Side-chain changes in a minibinder against an RNA polymerase sigma-70 factor

The surface covered by the binder was a largely helical face of an RNA polymerase sigma-70 factor from Sphingobacteriaceae, with a basic, polar patch beside a hydrophobic stretch. All structures and outcomes described here were computed and remain unverified by experiment.

Target sequence: MQEISNDHLKRLWDQVCLHDDLKSFELLFYQLNRNLLIFCDTIIHNEAAAEELVSDLFVHVWNNRATLTHVLTPRSYLYGAVKNKSLNYLKQFSHLQLQVDLSDNVTVMDSTDPNTLLERKEFFAKIDSIIARLPTQTLLVFRLVKEDGMKYNEVAKLLHISPRTVQTHMRIAFQKISGLLKSFVDRDKARLSNKFYTLAGLISLFF

Starting binder, 66 residues: MDFDDLSEDDQDELADAEWDEEDAILAVLLALIFGPDTAGAEDYLKMQRERYQRVLDRLAEKYAKR

Predicted complex (target, then binder):
């Protein structure tokens, strides 16, 4: 799925804030809600609470839209607001024992072609695992840039770090992901394709 | 030319070009794993490397005048 540009988001934002355009608000929600939820959950590790915090944010935006016309970068505004709500959520738990729901329940619906889909599910599960094991700040930077389409300077401002530090985090993430992918290319040697061996040699020239 | 000395817009442009090249490398790796054909991903990588070099050359000239 292609991520909506900051220019498109600003146009939707202006329609909401200047013209009370409910359709544009719905588009903002559909474009950003999932990414804001993932970002929030990355911080607080509680999907139900993340749903509540992000939902409350969108209600706040609609109810207060008349005062939000000055926002130049709606994506950064919304991510900043979610970050602040997430940190406040965690602060409330600083004196309370964190409740961990270990009966937490991943329901997976299998497709009609289980062998090929299972291999793809296992591959993407490993990718997700590598991403989840990135250092916390690297993970936040990677999600903001890659998944949310934020510019390095926007991320730098949001996280109070330099743009060079953002660049370093992205390079760390790239190295981890590319390393995993290369290991999968090497494992496929046993399935014997001259094409794979030739291209694996070519890939090593790029690295 | 030092990344930190660039304007914010130039930093973003250079970072975007660098990331797009890295993303194209990931696309080639994914095509090797899953696709029957890597030619599209290889063409994309070539395009992004050429774009990155053009950005570097333009910024080097821009900041050499300063």
């Amino acid at each position: 799925m292609q991520e909506i540009s900051n220019d498109h988001l600003k146009r939707l934002w202006d329609q909401v804030c200047l013209h009370d355009d409910l359709k544009s608000f719905e588009l903002l929600f559909y474009q950003l809600n999932r990414n804001l939820l993932i970002f929030c959950d990355t911080i607080i590790h509680n999907e139900a609470a993340a749903e509540e915090l992000v939902s409350d944010l969108f209600v706040h935006v609609w109810n207060n839209r008349a005062t939000l016309t000055h926002v130049l970068t709606p994506r950064s505004y919304l991510y900043g607001a979610v970050k602040n709500k997430s940190l406040n959520y965690l602060k409330q738990f600083s004196h309370l024992q964190l409740q961990v729901d270990l009966s937490d329940n991943v329901t997976v619906m299998d497709s009609t072609d289980p062998n090929t889909l299972l291999e793809r599910k296992e591959f993407f599960a490993k990718i997700d695992s590598i991403i989840a094991r990135l250092p916390t700040q690297t993970l936040l930077v990677f999600r903001l840039v890659k998944e949310d389409g934020m510019k390095y300077n926007e991320v730098a401002k949001l996280l109070h770090i330099s743009p060079r530090t953002v660049q370093t985090h992205m390079r760390i993430a790239f190295q981890k992901i590319s390393g995993l992918l290369k290991s999968f290319v090497d494992r496929d040697k046993a399935r014997l394709s001259n094409k794979f061996y030739t291209l694996a040699g070519l890939i090593s020239l790029f690295f | 030319m030092d990344f930190d000395d660039l304007s914010e817009d130039d930093q973003d442009e250079l970072a975007d070009a660098e990331w797009d090249e890295e993303d194209a490398i990931l696309a080639v790796l994914l095509a090797l794993i899953f696709g029957p054909d890597t030619a599209g991903a290889e063409d994309y990588l070539k395009m992004q490397r050429e774009r990155y070099q053009r950005v570097l050359d333009r910024l080097a000239e821009k900041y050499a005048k300063r």

The binder laid its first helix along this face, with its acidic N-terminal region on the basic patch. Each trial modified the incumbent, the best design up to that point.

Trial 1 combined D4->N and E22->G. Binder D4, in the opening loop, had formed a salt bridge with target R164, and E22, in the first helix, had rested against target F174. The predicted consequence for binding was severe impairment. The variant could not be placed reliably on the target. Lost charge pairing or a helix destabilized by glycine may have been responsible.

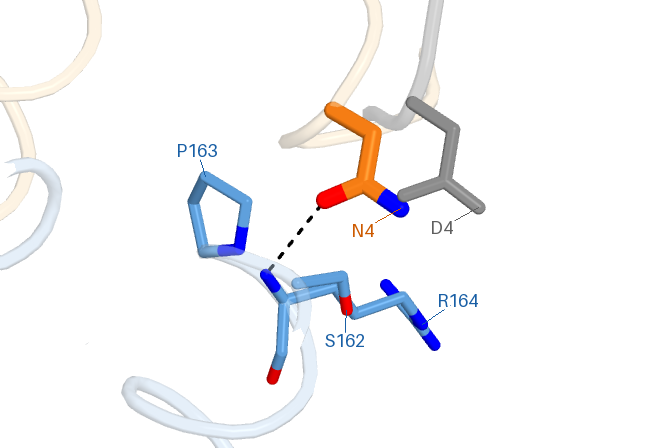
D4->N near target S162, P163 and R164, with the old side chain gray, the new one orange and target residues blue. These views use one predicted model apiece and draw its polar contacts as dashes; the discussion ignores those that don't recur across predictions.

Trial 2 made A15->G in the first helix, where alanine had contacted target Y152. The variant was predicted to bind more avidly than the incumbent and replaced it. G15 only grazed Y152, while the backbone of binder G35 gained a hydrogen bond to target K195. Removing the methyl group may have let the helix settle more favorably.

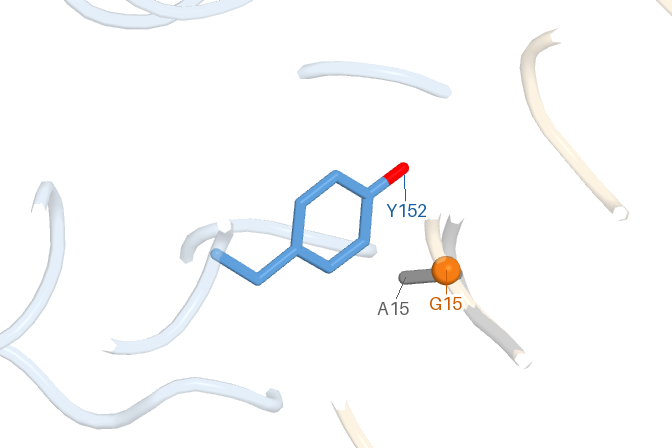
A15->G beside target Y152, with the old binder superimposed on the new pose.

Trial 3 introduced L30->I and F34->L late in the first helix. L30 had touched target L87, F123 and L181, and F34 had touched target L90, P114 and F123. Grafting the pair onto the incumbent improved its modelled grip, and both were kept. I30 retained the same partners, whereas L34 exchanged P114 for target R120 and F124 and hydrogen-bonded to R120 through its backbone. Leucine may have fitted better than the ring, but neither change was tested alone.

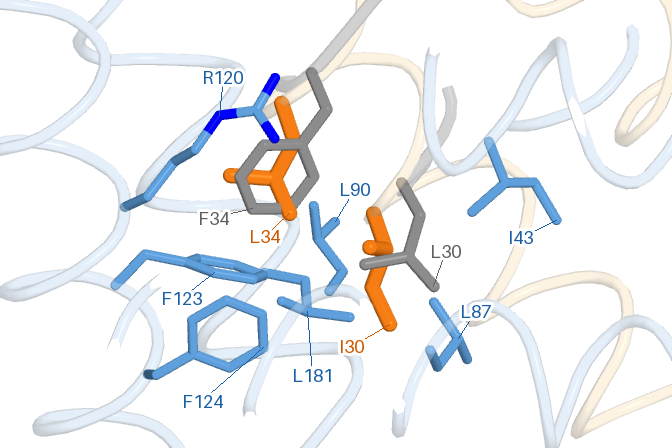
L30->I and F34->L among target L87, L90, R120, F123, F124 and L181.

Trial 4 made L26->V, at a first-helix leucine nestled against target F174, I177, S178 and L181. Relative to the incumbent, computed binding deteriorated sharply. Valine no longer reached S178, and binder L32 lost target V185 and L192. The shorter, branched side chain may have seated the helix poorly in this particular sequence.

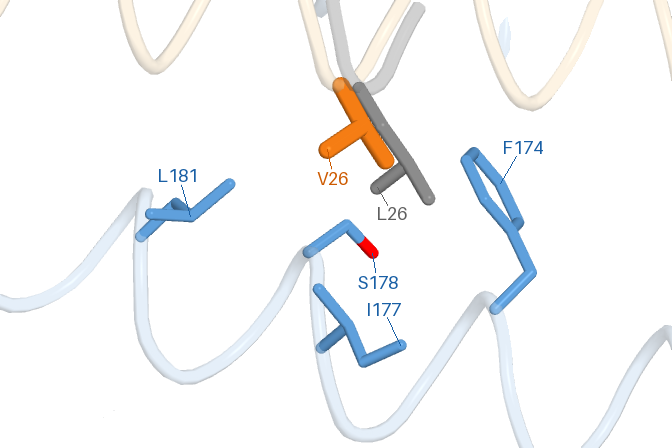
L26->V against target F174, I177, S178 and L181.

Trial 5 made F3->Y in the opening loop, where phenylalanine had lain against target P163, R164 and Q167. Carrying this change, the binder was predicted to be much weaker than the incumbent. Tyrosine kept P163 and R164 but lost Q167, suggesting that the site accommodated the added hydroxyl poorly.

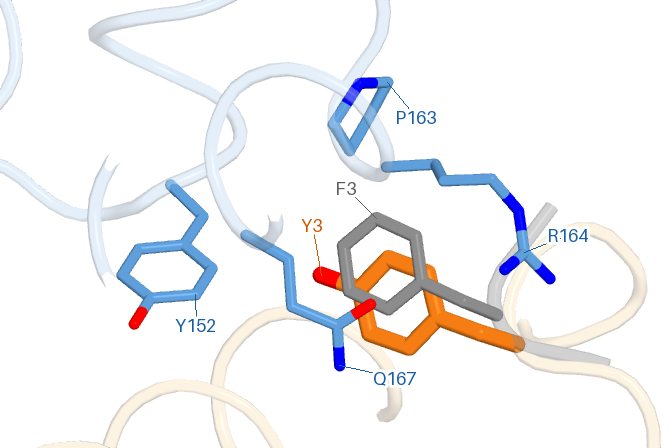
F3->Y near target Y152, P163, R164 and Q167.

Trial 6 combined E22->M and I33->V in the first helix. E22 had contacted target F174, and I33 had contacted target F123, L181, F184 and V185. What followed was a predicted enhancement of binding, and both changes were carried forward. M22 stayed on F174, while V33 kept only F123 and F184. Methionine plausibly suited an aromatic neighbor better than a carboxylate did, although its contribution was not isolated.

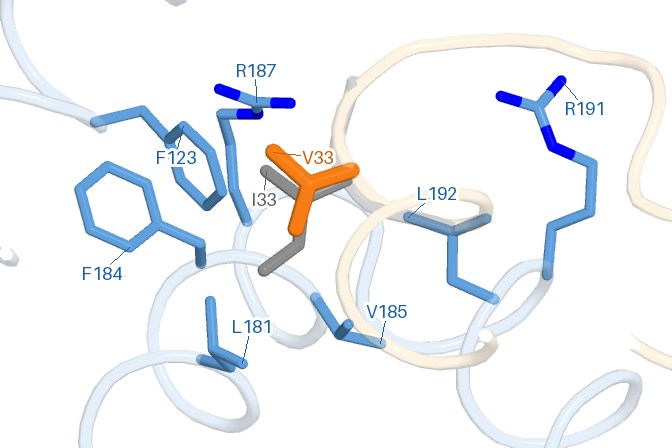
I33->V among target F123, L181, F184 and V185.

Trial 7 made E18->K, at a first-helix glutamate that had formed a hydrogen bond with target Q167 and a salt bridge with target R171. The variant was expected to bind far less avidly than the incumbent. Lysine gave up both interactions and touched target F206 instead, probably because its positive charge was disfavored beside the arginine.

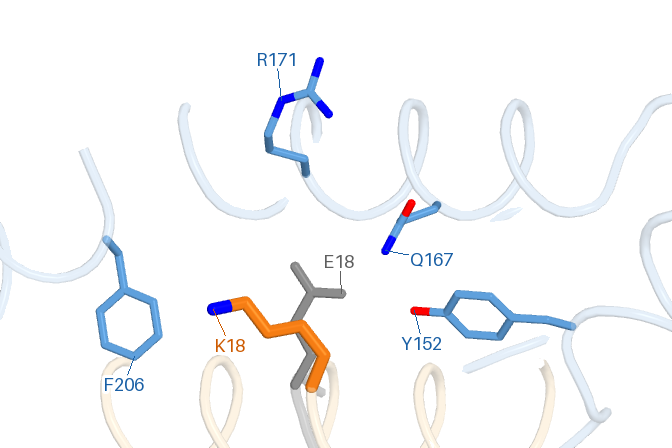
E18->K with target Y152, Q167, R171 and F206.

Trial 8 paired W19->Y with Q53->I. W19, in the first helix, had packed against target F142, V145, K146 and M170, while Q53, in the second, had no persistent partner. Together the changes loosened the modelled grip. Y19 traded F142 for target F174, binder I25 lost F174, and I53 remained unengaged. The smaller ring may have filled the tryptophan site less completely.

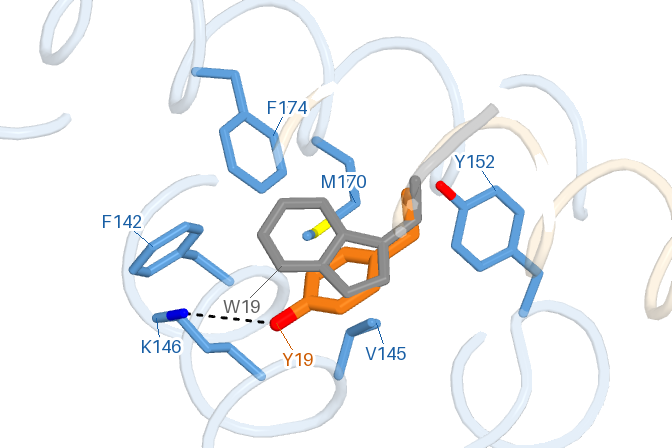
W19->Y among target F142, V145, K146, M170 and F174.

Trial 9 combined W19->Y, at the same site, with T38->P, at a loop threonine that had hydrogen-bonded to target K195. Predicted binding deteriorated relative to the incumbent. Y19 again missed target F142, and proline, lacking a hydroxyl, lost the bond to K195. Either loss could have contributed.

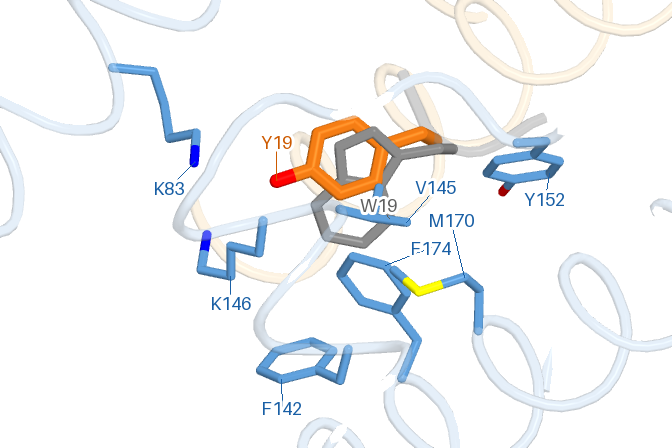
W19->Y with target K83, F142, V145, K146, M170 and F174.

Trial 10 joined W19->E, replacing that same packed ring, with L32->Y, at a first-helix leucine that had touched target V185 and K195. With both changes, the binder was predicted to be weaker than the incumbent. E19 formed a salt bridge with target K146 but lost the tryptophan's other partners. Y32 lay against target K195 and L199 and hydrogen-bonded to the K195 backbone. The new polar interactions apparently did not offset the lost packing and the loss of hydrogen bonds to target N153.

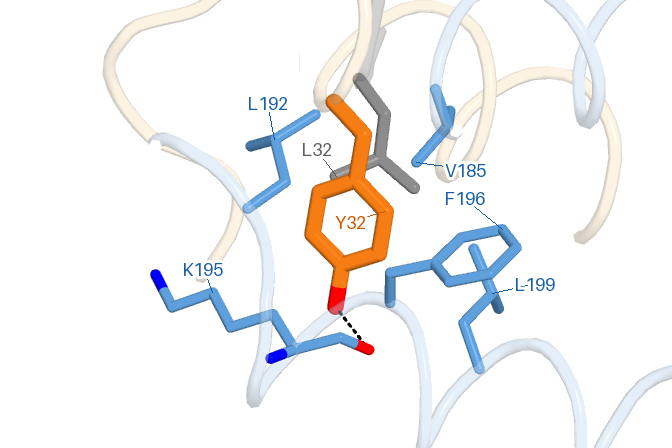
L32->Y near target V185, L192, K195, F196 and L199.

Trial 11 brought together W19->Y and L26->V, at residues whose partners had included target F142 and S178, respectively. The computed result was essentially no net effect on binding, and the incumbent stayed. Both of those contacts were lost, while binder M22, D23 and I25 gained target R171, F174 and I203, respectively. Similar gains had appeared in poorer variants, so the contacts did not explain why valine was tolerated here, unlike in trial 4.

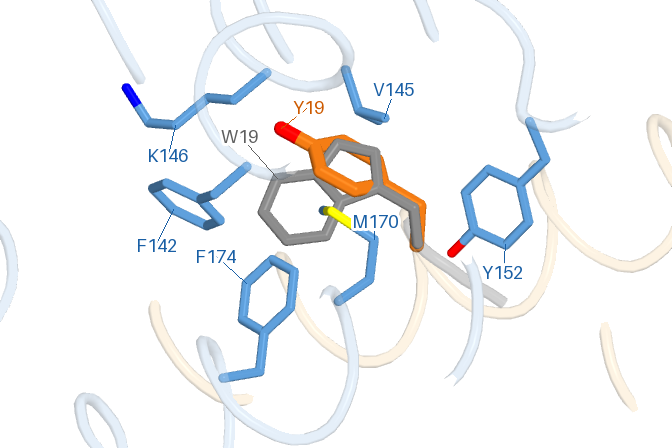
W19->Y beside target F142, V145, K146, M170 and F174.

Trial 12 tested W19->Y alone, in the site lined by target F142, V145, K146 and M170. This variant was predicted to bind less avidly than the incumbent. Tyrosine once more exchanged F142 for target F174. The larger indole thus appeared the better fit, at least while the binder retained L26.

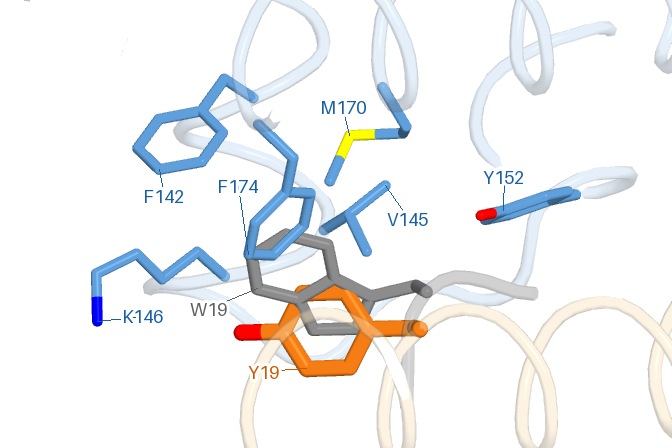
W19->Y with target F142, V145, K146, Y152, M170 and F174.

Trial 13 combined P36->R, in the loop after the first helix, with R49->F, in the second helix. The original residues had only brushed target K195 and F206, respectively. Adding the pair to the incumbent loosened its predicted grip. R36 found no lasting partner, F49 scarcely met F206, the pose shifted, and binder L26 lost target L181. Removing a loop-stiffening proline may have contributed.

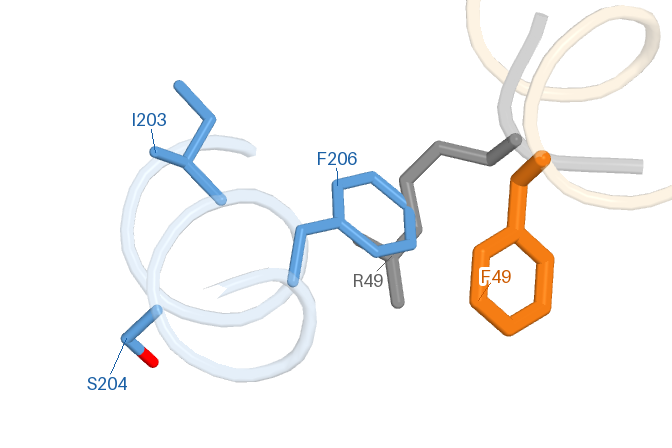
R49->F near target I203, S204 and F206.

Trial 14 made D12->Q in the first helix. The aspartate had contacted target K151 and hydrogen-bonded to the backbone and side chain of target N153. Against the incumbent, modelled binding deteriorated. Glutamine bonded to the backbone of target Y152 instead, the pose shifted, and binder E8 lost its salt bridge with target K157. The longer, neutral side chain probably disturbed this polar network.

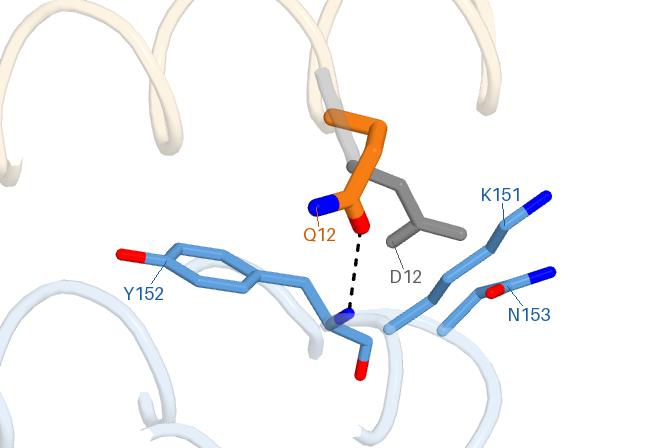
D12->Q beside target K151, Y152 and N153.

Trial 15 combined E8->P and V33->I at opposite ends of the first helix. E8 had engaged target N153 and K157, and V33 had touched target F123 and F184. So changed, the binder was predicted to be about as strong as the incumbent, which was retained. P8 kept the backbone hydrogen bond to N153 but lost the salt bridge, while I33 regained target L181 and V185. The effects may have been small or may have cancelled.

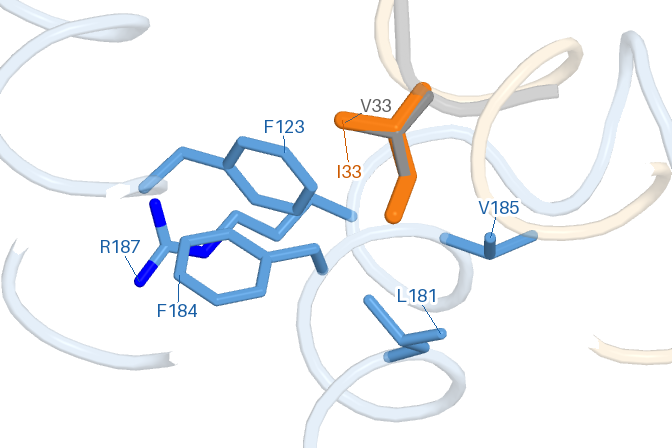
V33->I among target F123, L181, F184 and V185.

Trial 16 introduced A27->G and L32->Q in the first helix. A27 had touched target F39, and L32 had touched target V185 and K195. Little net effect on binding was predicted, and neither change was kept. G27 made no stable contact, Q32 only skimmed V185, and the pose shifted, suggesting that the original contacts were dispensable.

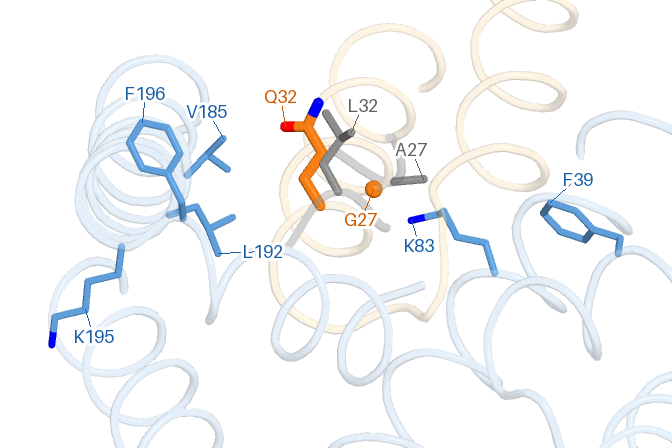
A27->G and L32->Q with target F39, K83, V185 and K195.

The best design overall came from trial 6 and carried A15->G, E22->M, L30->I, I33->V and F34->L. It was predicted to bind far better than the starting design, with a confidently modelled interface.

Final binder: MDFDDLSEDDQDELGDAEWDEMDAILAVLIALVLGPDTAGAEDYLKMQRERYQRVLDRLAEKYAKR

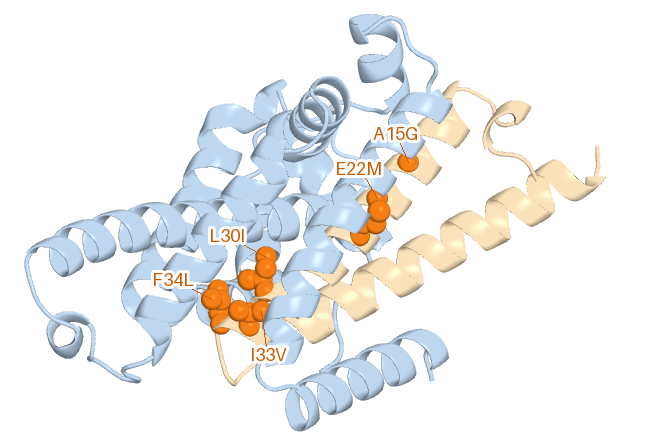
The whole final complex, with the target pale blue, the binder pale orange and side chains that differ from the start as orange spheres.

At the target's basic patch, the predictions favored acidic binder residues: D4 at target R164, D12 at target K151 and N153, and E18 at target Q167 and R171. Nearby, they preferred phenylalanine at binder position 3 and glycine at 15. Along the hydrophobic stretch, they favored a large aromatic, W19, reaching target F142, followed by nonpolar M22, L26, I30, V33 and L34 across target F174, L181, F184 and F123, although several of these were tested only in pairs. Binder positions 8, 27, 32 and 33 tolerated some paired changes. The predictions argued against reversing the charge at 18, adding a hydroxyl at 3, placing glutamine at 12, or shrinking either 19 or 26 alone.